Client: My target is an S100 protein from a marsupial, and my binder is a nanobody.

Target: RFVKMTDLENAMEKLINIYHQYSVRVGDFDKLSLSEFSKLVKEQFPTWVKKPTDPASMKLFLDNLDENKDKVLDFGEYMKMLVPLAVASHKHIHEGDHDH

Starting nanobody: DVQLVESGGGLVNPGGSLRLSCAASGRASLARAMGWFRQAPGKEREFVVAIDRDGSTYDAVSLEGRFTISRDNAKNTVYLQINSLRPEDTAVYYCASFLLVFGPGLYVAETAAYWGQGTLVTVSS

In silico complex, binder last:
């Protein structure tokens, strides 16, 4: 028997897989270091996040997400970072359309 | 420790001009982009304009043309010049900073990192 995942289940699996692609590269697996987090944002959000991020701004961004102050992000904190981006994108779809 | 301080608000006649300032200190001075939101009575806070550290600007579509942002990186200060003021421009203007430079439409309250306390602009006849 084969059970086909829904589109939403597939989307969630993709989010999890992307997190793991970066969290197992260097250091503590299943956590994102500053460098792994920076690389994830740069590579996975090139349309939503413009221009290369500088280290100071990215460190501050990570520090604001790092609730337990261990200088790394867990999966929950990664998902918390995604929420404002998703909300902003959803609002953008409703405000205007620059689709050409 | 984190601080954005607005100034320059006040009462102004229709058709006049006003210049708002926002000085960043502490962690807010490390943020990549800075900008302005406004909130009129009974309305949601709306994005006005932002400026990157490199001088690139990102305007709200509905407000294009009357609002000009500039930046003095040495002072960690941004300025909002508002021209041809109208009664509907009456609002509390909030300085905000952003840790990333976003694409069009992604400058919203949820993507801002630090906020000032706001400065009131009143346009009366």

Where does it sit?

Consultant: Its modelled site spans a target loop, Thr47 to Asp54, and helical surfaces around Leu60 and Ala88. Numbering is sequential along each chain, with no antibody scheme. Every structure and outcome here is a prediction, and none comes from measurement.

Client: With the starting nanobody as the reference, is Val101Gln an upgrade?

Consultant: No, it's predicted to be a sideways move. This CDR3 position keeps its backbone hydrogen bond to target Lys50. Contact with target Lys51 goes, as do that lysine's bonds to binder Asp52, Ser56 and Tyr58, with surprisingly little effect.

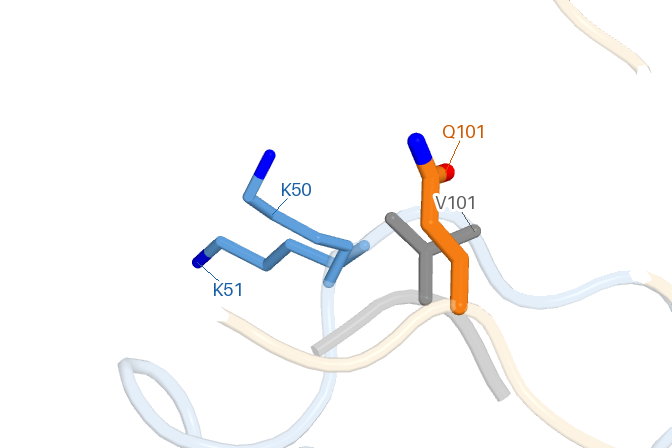
Val101Gln beside target Lys50 and Lys51, with the old side chain gray, the new one orange and target residues blue. Only one of the repeated predictions is pictured each time, with dashes for its possible hydrogen bonds; the discussion ignores those that don't recur across predictions.

Client: How would Ala31Ser change the interaction?

Consultant: It likely wouldn't change the predicted binding. In CDR1, alanine only grazes target Ser57, and serine finds no lasting partner, although binder Leu30 picks up target Leu60.

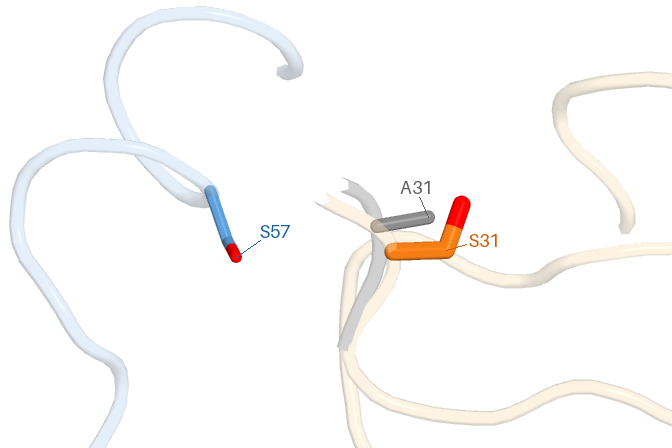
Ala31Ser near target Ser57.

Client: Is Arg32Ile a neutral change?

Consultant: No, it's predicted to be beneficial, and becomes the reference. The CDR1 arginine forms a salt bridge with target Asp54 and bonds to the Pro52 backbone, but sits close to the similarly charged Lys51. Isoleucine rests against target Asp54 and makes a backbone hydrogen bond to Ser57. Relieving the repulsion may outweigh the lost bonds, including binder Tyr58's to Lys51.

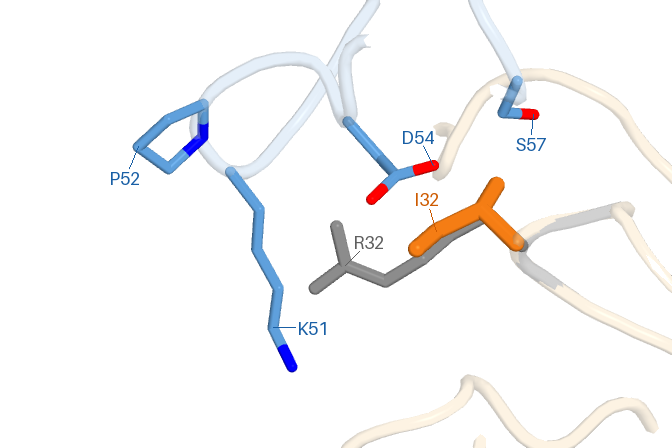
Arg32Ile with target Lys51, Pro52, Asp54 and Ser57.

Client: Would you expect Gly105Leu to loosen the hold?

Consultant: Yes, the modelled hold loosens. This CDR3 glycine brushes target Ala88 and His92. Leucine leans on His92, but binder Leu106 loses target Ser89, suggesting that added bulk displaces the loop.

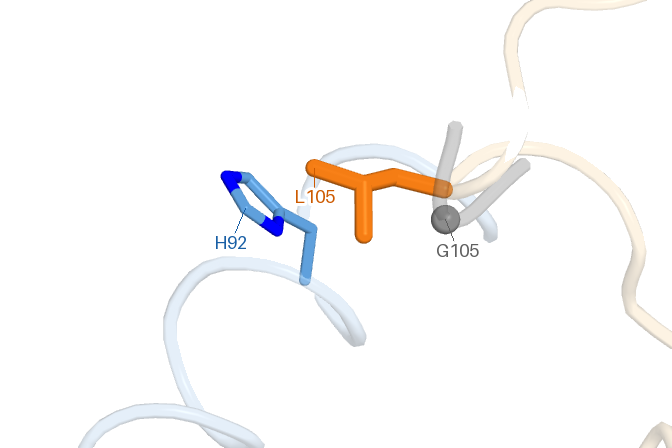
Gly105Leu beside target His92.

Client: Is Phe98Leu an upgrade?

Consultant: No, it's a large predicted downgrade, with no reliable bound arrangement. Binder Phe98 has no persistent target contact, so contacts don't explain this. Its ring may support CDR3's shape.

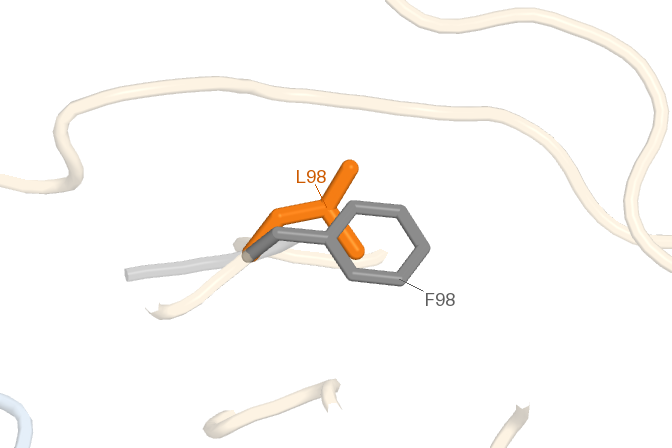
Phe98Leu, with no target residue close enough to draw.

Client: How would Val101Ala change the interaction?

Consultant: Probably not at all, by prediction. Alanine gives up valine's packing against target Lys50 and Lys51 but keeps the backbone bond. Binder Asp52 switches from Lys51 to Lys50, which Tyr58 also reaches, while Ile32 loses target Ser57. Valine's side chain seems dispensable.

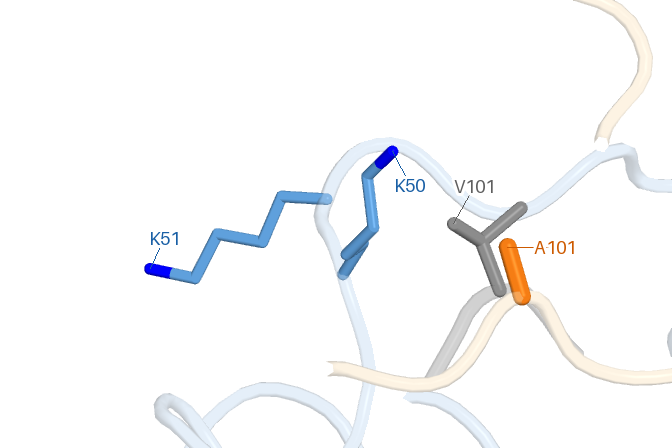
Val101Ala with target Lys50 and Lys51.

Client: Is Tyr58His neutral?

Consultant: Yes, it's computed to be neutral. The CDR2 tyrosine now only skims target Lys51, and histidine has no stable contact. Binder Asp52's salt bridge and Val101's contact with that lysine also disappear, without evident cost.

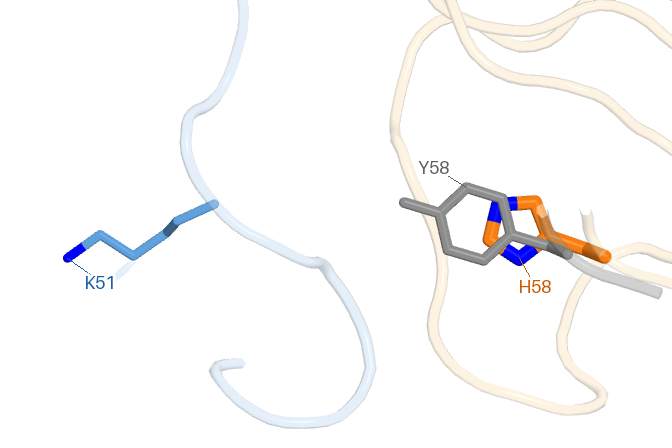
Tyr58His near target Lys51.

Client: Would Val101Glu loosen the hold?

Consultant: Yes, it's expected to loosen. The backbone bond survives, but glutamate loses valine's packing and forms no salt bridge with either target lysine. Binder Tyr58 gains target Lys50 and Ile32 loses Ser57. Since alanine and glutamine are tolerated, the unpaired charge is the likely problem.

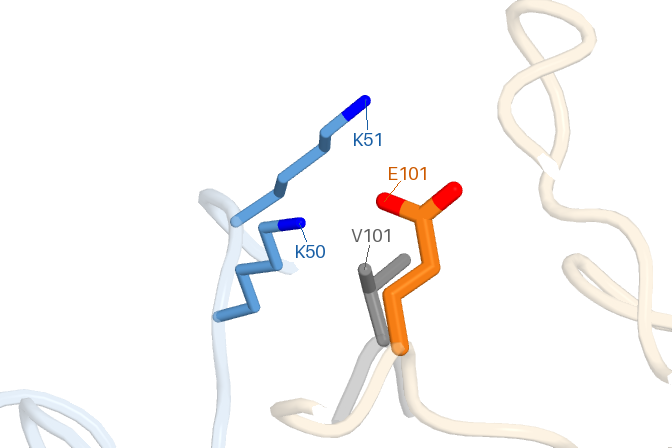
Val101Glu with target Lys50 and Lys51.

Client: Is Leu99His an upgrade over the reference?

Consultant: Yes, it's a predicted upgrade, and we carry it forward. Histidine keeps this CDR3 leucine's contacts with target Leu60 and Phe61, adding a hydrogen bond to Asn64 and a backbone one to Ser57. A polar ring plausibly suits this border between greasy and polar surface. Among other shifts, binder Leu100 gains target Val41, while Ile32 loses Ser57 and Phe102 loses Val49.

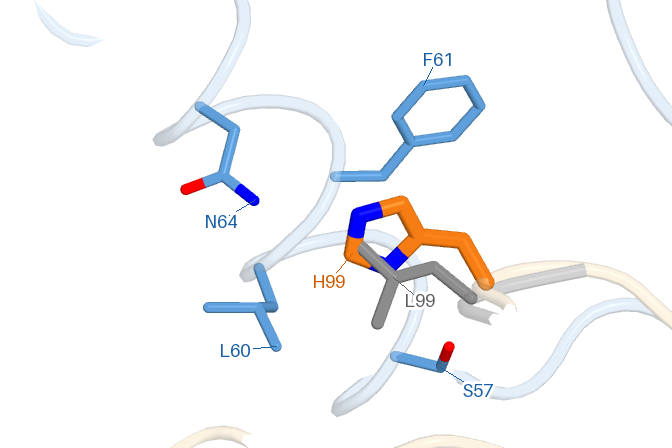
Leu99His among target Ser57, Leu60, Phe61 and Asn64.

Client: How would Leu100Val change the interaction?

Consultant: It would greatly weaken predicted binding, leaving no convincing pose. Leucine reaches from CDR3 into a hydrophobic cluster of target Val41, Val49 and Phe61. Valine is probably too short to fill it.

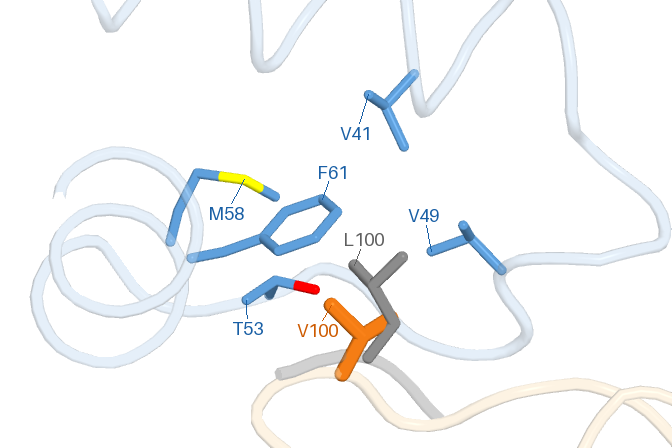
Leu100Val with target Val41, Val49, Thr53, Met58 and Phe61.

Client: Is Gly105Tyr neutral?

Consultant: No, it's strongly detrimental in the prediction. Tyrosine lies against target His92, which glycine hardly meets, but binder His99 loses target Ser57 and Tyr114 loses Leu60. As with leucine, bulk here seems to unsettle CDR3.

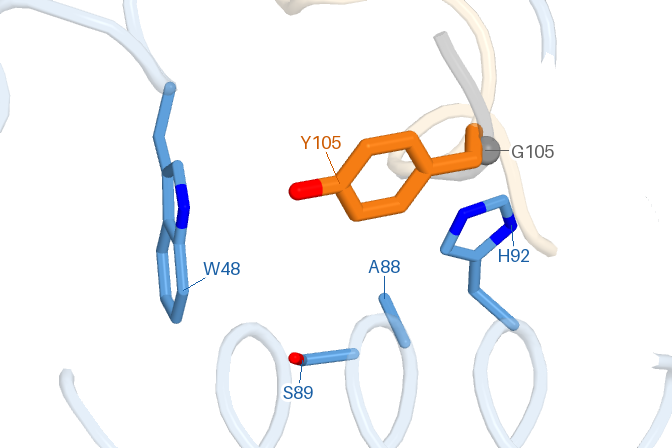
Gly105Tyr with target Trp48, Ala88, Ser89 and His92.

Client: Would you expect His99Phe to loosen the hold?

Consultant: Yes, the computed hold loosens greatly. Phenylalanine still touches target Leu60 and Phe61, but the bonds to Ser57 and Asn64 vanish. A ring alone apparently isn't enough.

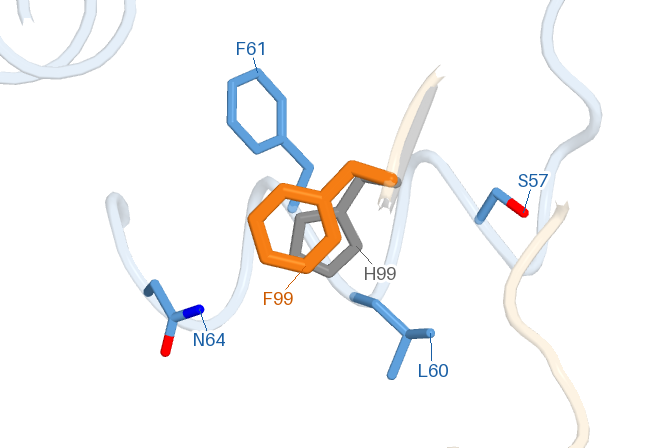
His99Phe among target Ser57, Leu60, Phe61 and Asn64.

Client: Is Gly103Leu an upgrade?

Consultant: Yes, it's a modelled upgrade and the new reference. Glycine offers only a backbone hydrogen bond to target Trp48. Leucine preserves it and nestles against Thr47, Trp48 and Lys50, probably burying more nonpolar surface without disturbing CDR3.

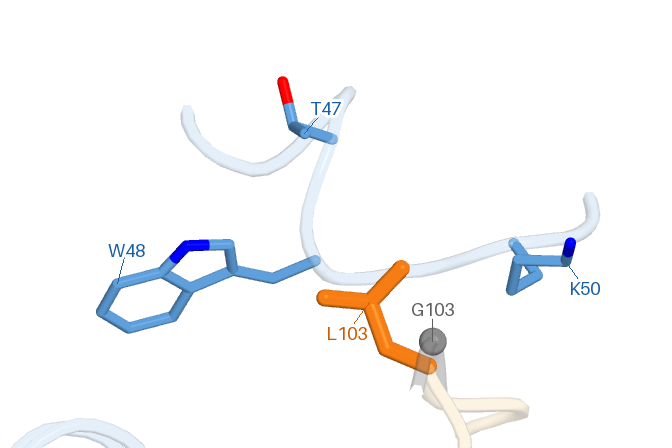
Gly103Leu against target Thr47, Trp48 and Lys50.

Client: How would Val101Pro change the interaction?

Consultant: It would weaken predicted binding sharply, and no dependable pose emerges. Valine touches target Lys51 and bonds to the Lys50 backbone, a bond that glutamine, alanine and glutamate all retain. Proline lacks an amide hydrogen and restricts the backbone, so it probably breaks that pairing.

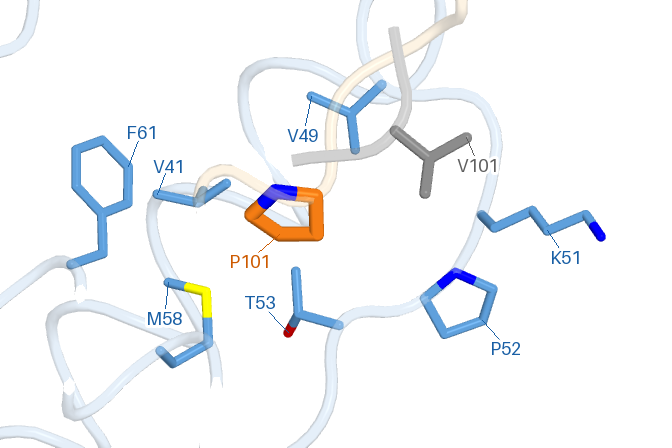
Val101Pro laid onto the earlier design's pose, with target Val41, Val49, Lys51, Pro52, Thr53, Met58 and Phe61.

Client: With Leu103 in place, is His99Phe neutral?

Consultant: No, it's predicted to be very detrimental here too. Phenylalanine keeps target Leu60 and Phe61, but its backbone bond moves from Ser57 to Thr53, and the Asn64 bond is lost. Binder Leu100 also slips from target Phe61 to Thr53. Both comparisons point to histidine's polarity.

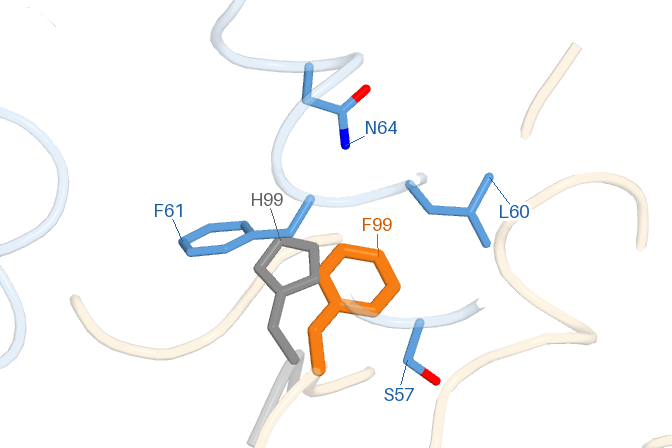
His99Phe with target Ser57, Leu60, Phe61 and Asn64.

Client: Would Leu103Pro loosen the hold?

Consultant: Yes, it's predicted to loosen. Proline still meets target Trp48 and Lys50, but loses Thr47 and the backbone bond to Trp48, presumably for want of an amide hydrogen. Binder Val101's renewed packing with Lys50 doesn't compensate.

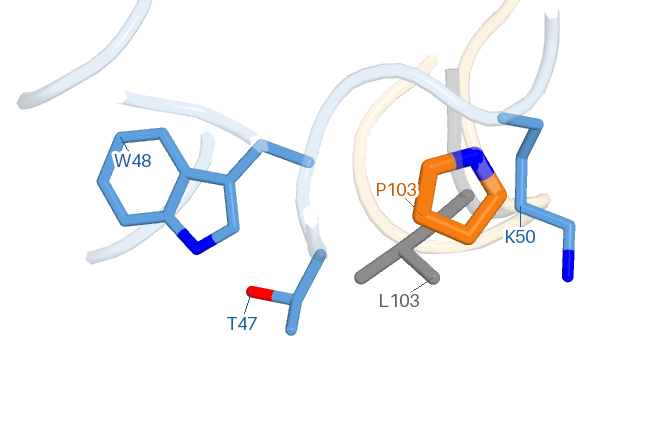
Leu103Pro with target Thr47, Trp48 and Lys50.

Client: Is Asp52Asn an upgrade?

Consultant: No, it's a major predicted downgrade, with no trustworthy placement. This CDR2 aspartate touches target Lys51 and forms a salt bridge with it, which uncharged asparagine cannot. Yet other candidates lose that bridge harmlessly, so aspartate may also support the nanobody's own structure.

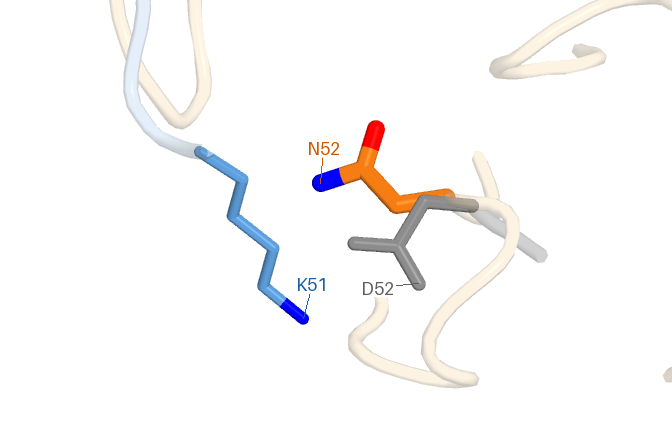
Asp52Asn laid onto the earlier design's pose, beside target Lys51.

Client: Which design is best overall?

Consultant: The one carrying Arg32Ile + Leu99His + Gly103Leu. Its predicted binding is far better than the starting nanobody's, with moderate confidence in the modelled interface.

Final nanobody: DVQLVESGGGLVNPGGSLRLSCAASGRASLAIAMGWFRQAPGKEREFVVAIDRDGSTYDAVSLEGRFTISRDNAKNTVYLQINSLRPEDTAVYYCASFHLVFLPGLYVAETAAYWGQGTLVTVSS

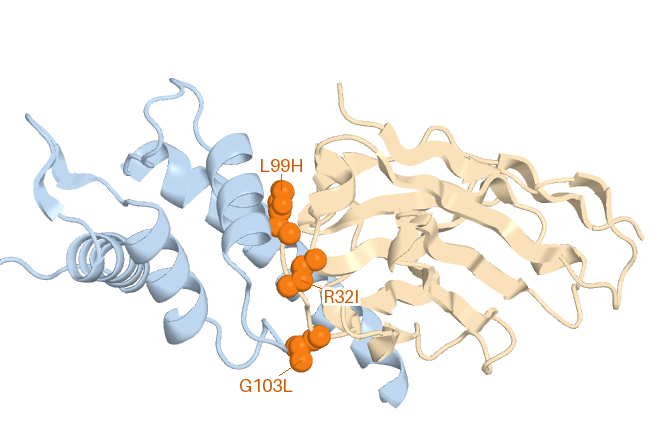
The final complex, target pale blue and binder pale orange, with side chains that differ from the start as orange spheres.

Client: So what does this target want from a binder?

Consultant: The predictions favor an interface carried mainly by CDR3. They favor histidine at binder 99, combining packing with a bond to target Asn64, and leucine at 100 for the hydrophobic cluster. Positions 101 and 103 should pair their backbones with target Lys50 and Trp48, with an uncharged side chain at 101 and leucine at 103. Binder Leu106, Val108 and Glu110 cover the helix around target Ala88, though no substitution tests them.

They also favor keeping binder Asp52 and Phe98, and isoleucine over arginine at 32, near target Lys51. They disfavor proline at 101 or 103, glutamate at 101, phenylalanine at 99, a shorter side chain at 100 and bulk in place of Gly105.